Biochemist: The target is a bacterial formylglycine-generating enzyme family protein.

Target sequence: MTYKMPGTLSILVFFVYATSAYAAPPLAAIPYTDPSTGIEFNSIPGGCYLMGDSVGDGDPNERPVHEVCVSAFAIGKTEITNAQYKKFNPEHNSGSSQGSSLQEENQPVVNVTWEDAVAYAEWLSKKSGQNYRLPTEAEWEYAARAGSSQSRFWGNNPDEACKYANVADMTAKKQWAKWTSFTCDDGYAVSAPAGSFLPNSYGLFDVLGNAWEWCEDVYNSEAYTKLPKNNPVYNGSGEYRVMRGGGWSNGPLGIRSSHRVGLSPDFGHHALGFRLVKTAP

Starting binder: MKKKLEELSYEELLEIILYADPDIDYFDFTKEELIEALEENPELFEETKEKAKELGKERALEIIEKAE

Modelled complex:
Amino acid sequence: MTYKMPGTLSILVFFVYATSAYAAPPLAAIPYTDPSTGIEFNSIPGGCYLMGDSVGDGDPNERPVHEVCVSAFAIGKTEITNAQYKKFNPEHNSGSSQGSSLQEENQPVVNVTWEDAVAYAEWLSKKSGQNYRLPTEAEWEYAARAGSSQSRFWGNNPDEACKYANVADMTAKKQWAKWTSFTCDDGYAVSAPAGSFLPNSYGLFDVLGNAWEWCEDVYNSEAYTKLPKNNPVYNGSGEYRVMRGGGWSNGPLGIRSSHRVGLSPDFGHHALGFRLVKTAP
Amino acid sequence: MKKKLEELSYEELLEIILYADPDIDYFDFTKEELIEALEENPELFEETKEKAKELGKERALEIIEKAE
């Protein structure tokens, strides 16, 4: 549905909570759905942004802040679900945590290695004739920010997190007393069904929270000084691959658009999954 | 042990501790907190070593050897 009035975004924002009569024009082209898996993708326009710890509340590996430009791509609206992954590997078991299942059909697939995620993307590419892969770290952050320069796409107020993300107190850090937990309750002890919270401005769900997400890049804590401006991907030396976004057990320091961690590509974790990018063949 | 653990990268410390306790999300720990956890709980270090051997995780075993 489209409205003919230019400039409606500011007007629609101010009146949306009073009425549901108008909407902004669609932000992206018609979503693509992979017919064999049901994975839905949104088109992301190419563009440039400031990548890294723009707020200054992050870690040294998120610096320096630098300009990055990415070509247009389509990205999965959610993390890959168990149902979607099991079309590739019916025997996969995402397991359980804290007595709760991680195996429900619409929960994100977890306990997948970087190597598993790449194999899934390659399998789906061959099956479909499309070009599927993991996002680069630069693509992931561009999509996750959706135009925001703040710590989180919804802003810097941590009390808003539970509208947009499955996050929790860090039980492991309670004895350390250094963490400020989120003050809201999202109602989930472990991962939620994919897409259970409000999306960002690009229509993407769970980019922060729910499950960590593998990216293509080799992890290097100093990569930001070593990359070209256009379509960067670090492929230099290193034993680890990038993971982003945080998960259900992470607090405010971990749930930031610029937060990044490296993990061995043959390691799976109960809070770690992935989403796909699709590019033109 | 403390001096050897300080020579590991954050990612190396994370890799070795994650085998021992799957119910704790160590990704938000600082390097100092990871070192403290391993030093104050030597059973975590031994559990990680045993699991890495059981699963044939050559990279993790190399890291553990550097820390010993």

Structural biologist: Every structure and binding outcome here is computed, and none is measured.

Biochemist: Should the binder mutations I24P, D25N and F29M be avoided?

Structural biologist: No, together they boost predicted binding, making this the best design so far. Where I24 rests on target A172, proline sits against W248, S249, H269 and H270, with a backbone hydrogen bond to S249. N25 gives up the aspartate's hydrogen bonds to target S249 and N250 and lies against W179. M29 keeps only target W176 from the phenylalanine's broader contacts. Proline may stiffen the beginning of the binder's third helix, but no mutation can be credited alone.

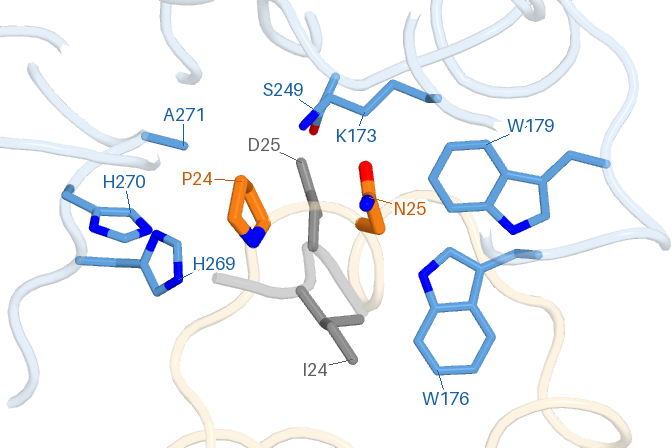
Binder mutations D25N and I24P near target W179, S249 and H269, with old side chains gray, new ones orange and target residues blue. Throughout, dashed lines are the polar contacts of just the one model drawn; the discussion ignores those that don't recur across predictions.

Biochemist: Does adding L5A, E47K and A52V hurt binding?

Structural biologist: Yes, it hurts predicted binding, so we drop them. These helical positions have no lasting contact with the target before or after. Binder E11 loses its hydrogen bonds to target Y219 and G262, while E15 gains bonds to S264. Any effect is presumably indirect, and the contacts don't reveal the cause.

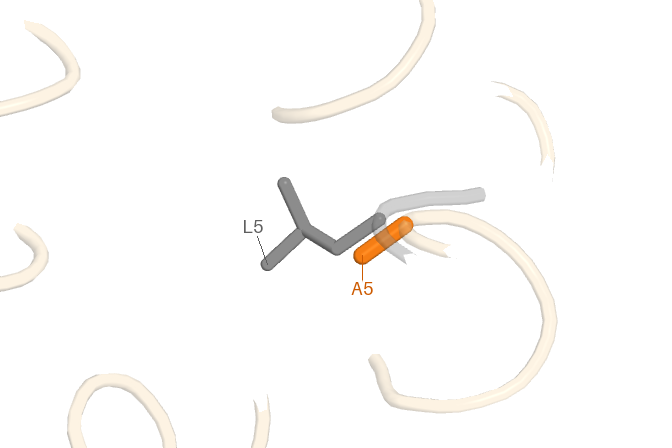
Binder mutation L5A, with no target residue near enough to draw.

Biochemist: Tell me if D23N, D28F and E36V compromise binding.

Structural biologist: Yes, predicted binding is badly compromised, and we keep the previous best. Binder D28, in the third helix, hydrogen-bonds to target N250 and the backbone of G251. Phenylalanine still touches N250, but its ring cannot make those bonds, a plausible cause of the drop. Binder positions 23 and 36 only graze the target to begin with.

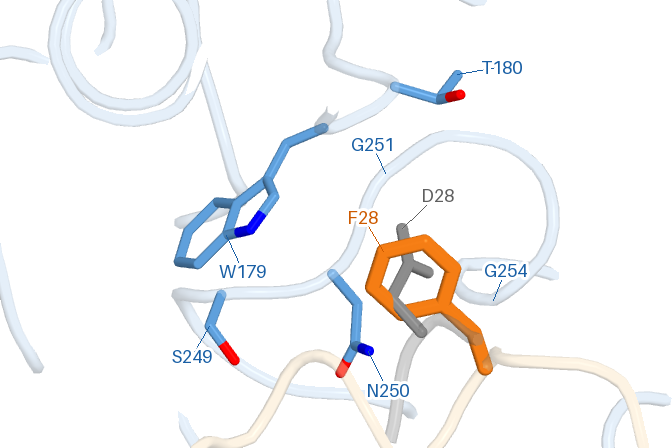
Binder mutation D28F beside target W179, N250 and G251.

Biochemist: Sort the design with P24T, N25D and F27Y into one of three bins: stronger binder, weaker binder, or no change.

Structural biologist: A much weaker binder, by prediction, so it is set aside. The binder shifts, and T24 meets target W176 instead of the proline's site around S249 and H269. D25 hydrogen-bonds to target N250 and G251. Y27 keeps target W212 and M243 but trades H269 for V261. Its hydroxyl may suit that largely nonpolar pocket poorly, though losing the proline could matter as much.

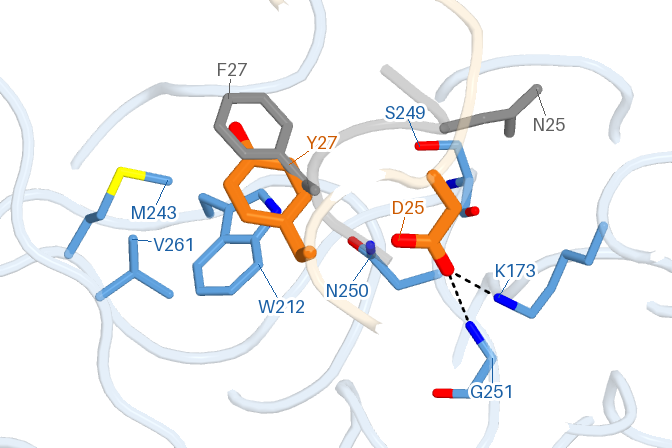
Binder mutations F27Y and N25D near target W212, M243, N250 and V261.

Biochemist: State how E11R, L18F and D28Q alter the interaction with the target.

Structural biologist: The predicted interaction is greatly diminished, and we discard them. No reliable binding arrangement emerges, so I can describe only what they replace. Binder E11, in the second helix, lies against target Y219, Y240 and G262, L18 against F267 and H269, and D28 bonds to N250 and G251. Reversing a charge, enlarging a packed side chain or neutralizing the aspartate could each be disruptive.

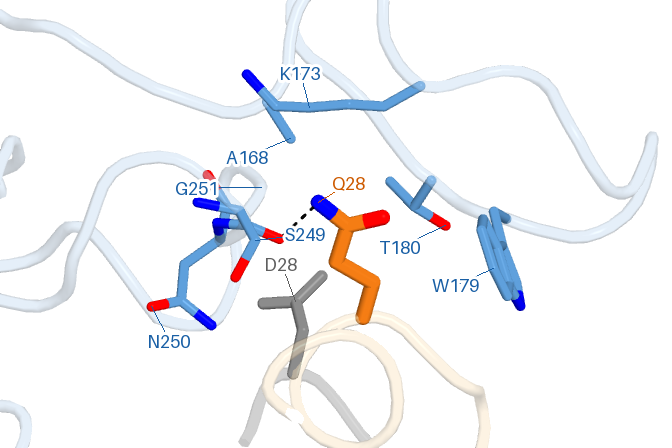
Binder mutation D28Q with target W179, N250 and G251.

Biochemist: Should N25L, F27Y and M29W be avoided?

Structural biologist: As a set, yes; predicted binding drops sharply. L25 touches target W176 as well as W179, but W29 loses the methionine's hold on W176. Y27 again exchanges target H269 for V261. Tyrosine now features in two poor designs, which casts suspicion on its hydroxyl without isolating it.

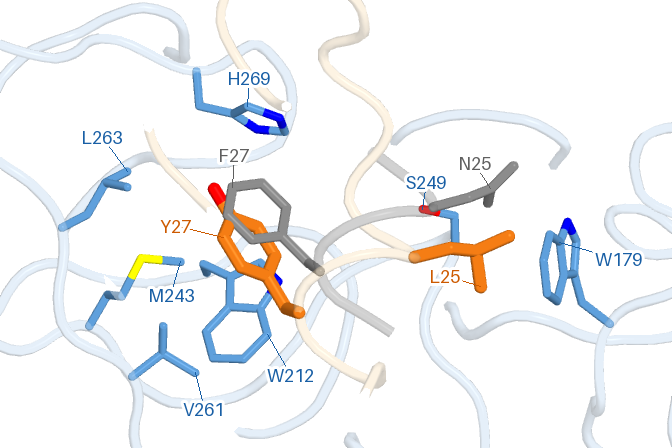
Binder mutations F27Y and N25L near target W179, W212, M243 and V261.

Biochemist: Do E11D, E15I and N25E hurt binding?

Structural biologist: Yes, they hurt predicted binding severely and are left behind. The binder moves, and the shorter D11 retains only target Y240, losing Y219 and G262. I15 touches Y240 but cannot hydrogen-bond to it as glutamate does. E25 lies against target K174 and W179. I infer that the second helix benefits from the reach and polar tips of its glutamates.

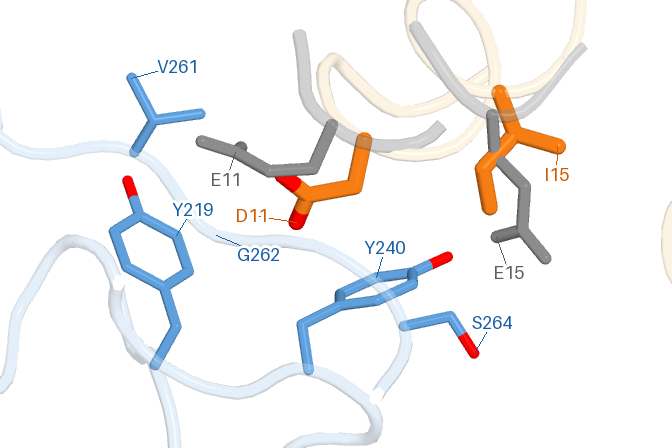
Binder mutations E11D and E15I near target Y219, Y240 and G262.

Biochemist: Tell me if P22N, D28M and I63V compromise binding.

Structural biologist: Yes, predicted binding is compromised, so the best design so far stands. In the loop before the third helix, N22 stays close to the proline's partners, target H269 and H270. Binder position 63 skims target Y240 either way. M28 reaches target L253 and G254 but forfeits the hydrogen bonds to N250 and G251, suggesting that nonpolar contact is a poor substitute here.

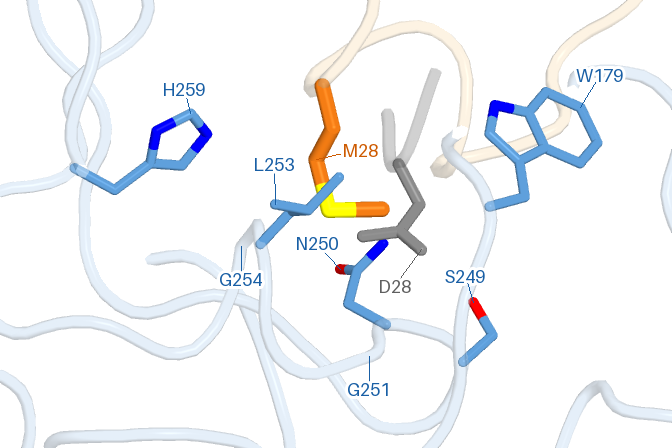
Binder mutation D28M near target N250, G251, L253 and G254.

Biochemist: Which bin fits Y10H, F45I and K66R: stronger binder, weaker binder, or no change?

Structural biologist: Stronger binder, as modelled, and this becomes the best design so far. H10 loses the tyrosine's contact with target V261, and binder positions 45 and 66 stay off the interface. Elsewhere, binder D23 gains target W179, and P24 gains A271 and a backbone hydrogen bond to N250. Similar gains appear in weaker designs, however, so the contacts don't explain the improvement.

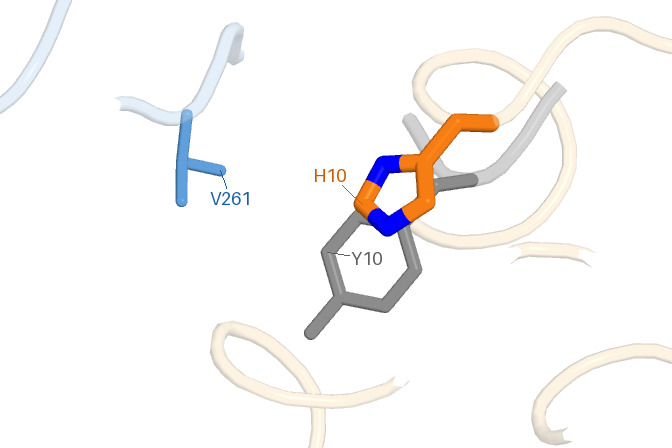
Binder mutation Y10H beside target V261.

Biochemist: How do L5A, T30S and A52V alter the interaction?

Structural biologist: They leave the predicted interaction essentially unaltered and aren't adopted. Binder T30, in a loop, only brushes target D59, and serine loses that touch. Positions 5 and 52 remain away from the target. Their tolerance here points toward E47K in the earlier weaker design, although the background differs.

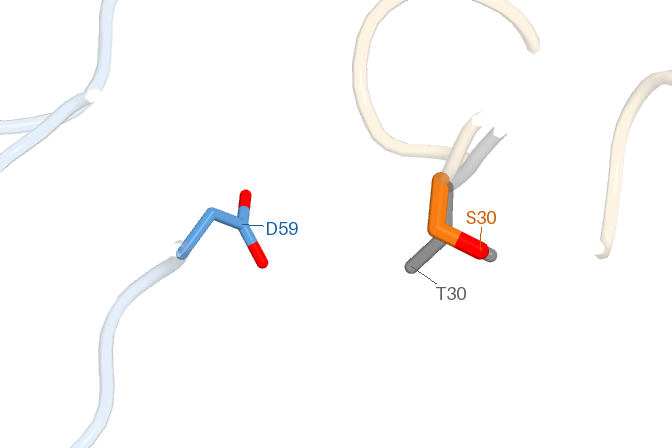
Binder mutation T30S near target D59.

Biochemist: Should L5A and T30S be avoided when combined with I64V?

Structural biologist: Not necessarily; the combination is predicted to be neutral, and we don't carry it forward. S30 again loses the faint contact with target D59. Neither binder position 5 nor position 64, in the last helix, engages the target, which may be why smaller side chains are tolerated.

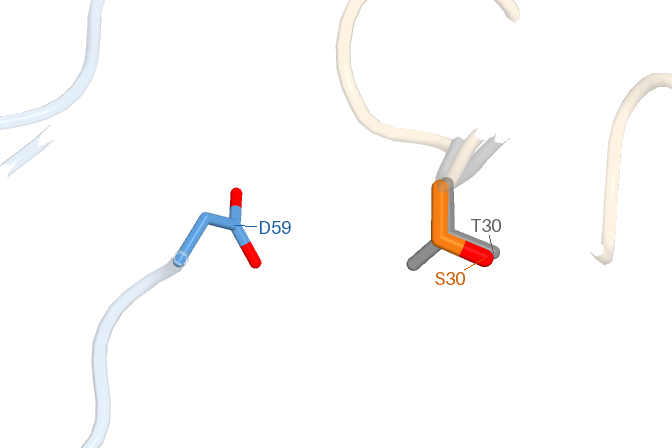
Binder mutation T30S alongside target D59.

Biochemist: Do D21N, L44Y and I64V hurt binding?

Structural biologist: No, predicted binding is essentially unchanged, as is our best design. N21 loses the aspartate's marginal contact with target Q175, while positions 44 and 64 make none. Binder E11 regains its hydrogen bond to target Y219, and N25 loses one to S249, so these individual bonds seem not to be decisive.

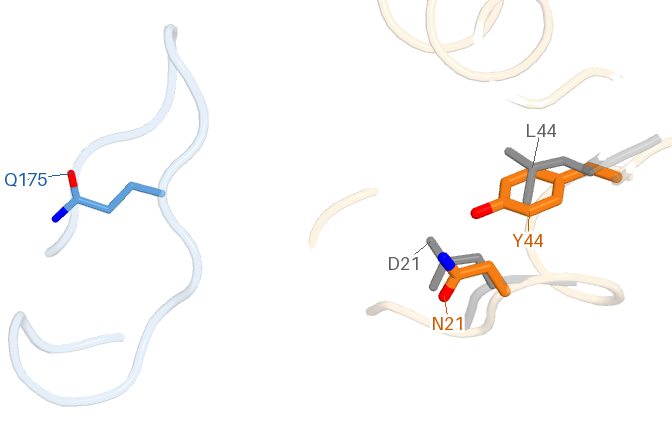
Binder mutations D21N and L44Y, with target Q175.

Biochemist: Tell me if E11R, P24N and D28S compromise binding.

Structural biologist: Yes, predicted binding suffers heavily, and we reject them. No trustworthy placement of the binder emerges. They remove E11 from target Y219, Y240 and G262, P24 from S249, H269 and A271, and D28 from its hydrogen bonds, now to N250 and H259. Both designs lacking a clear placement carry E11R, but both also replace D28, so the effects are inseparable.

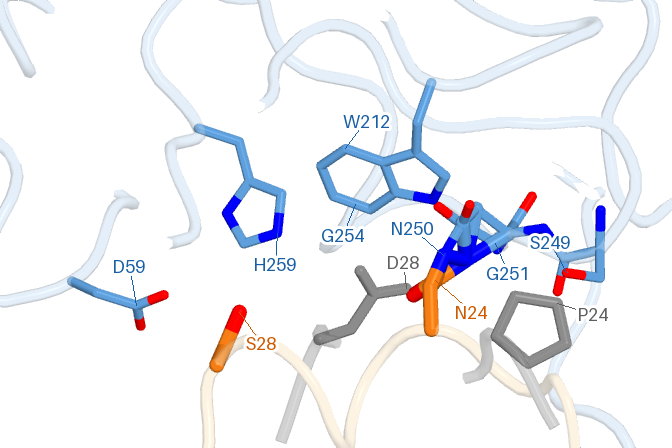
Binder mutations P24N and D28S near target S249, N250 and H259.

Biochemist: Sort D21Q, P24N and F27L: stronger binder, weaker binder, or no change?

Structural biologist: A far weaker binder in the prediction, so they aren't kept. Q21 has no persistent contact. N24 meets target Q175, abandoning the proline's site and its backbone bond to N250. L27 retains target W212, M243 and H269 but loses V261 and L263, probably because leucine fills the pocket less fully than phenylalanine.

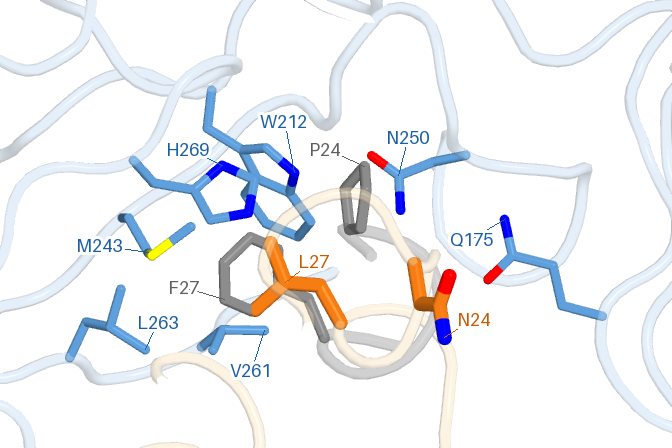
Binder mutations F27L and P24N near target Q175, W212, M243, V261 and L263.

Biochemist: Which design is best overall?

Structural biologist: The one carrying Y10H, I24P, D25N, F29M, F45I and K66R. It is predicted to bind far better than the starting binder, with a confidently modelled interface.

Final binder: MKKKLEELSHEELLEIILYADPDPNYFDMTKEELIEALEENPELIEETKEKAKELGKERALEIIERAE

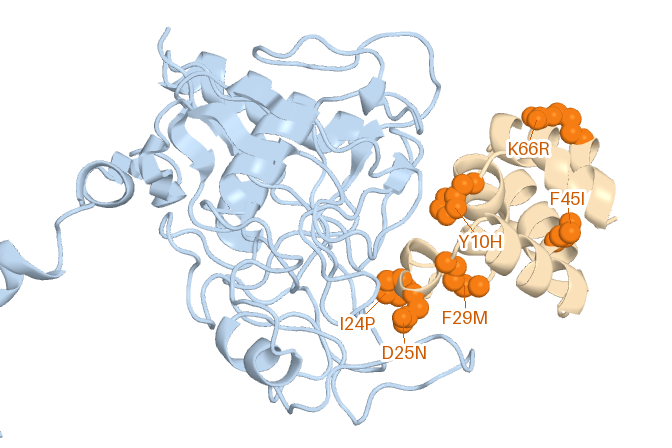
The final complex, with the target pale blue, the binder pale orange and side chains that differ from the start as orange spheres.

Biochemist: What does this target want from a binder?

Structural biologist: The predictions favor a third helix with compact proline at 24 against target S249, H269 and A271, phenylalanine at 27 among W212, M243, V261, L263 and H269, and aspartate at 28 hydrogen-bonding to N250 and H259. Binder N25, Y26 and M29 cover target W179, and M29 also meets W176.

In the second helix, they favor glutamates at 11 and 15 beside target Y240, with hydrophobic L18 and Y19 against F267. Binder E33 forms a salt bridge with target K178, and R59 with E239 and D266, though neither position is varied.

They disfavor designs that reverse or shorten E11, remove the proline at 24, put tyrosine or leucine at 27, or replace D28, while tolerating modest changes at peripheral positions such as 30 and 64. Because the mutations come in groups, each single-residue preference remains an inference.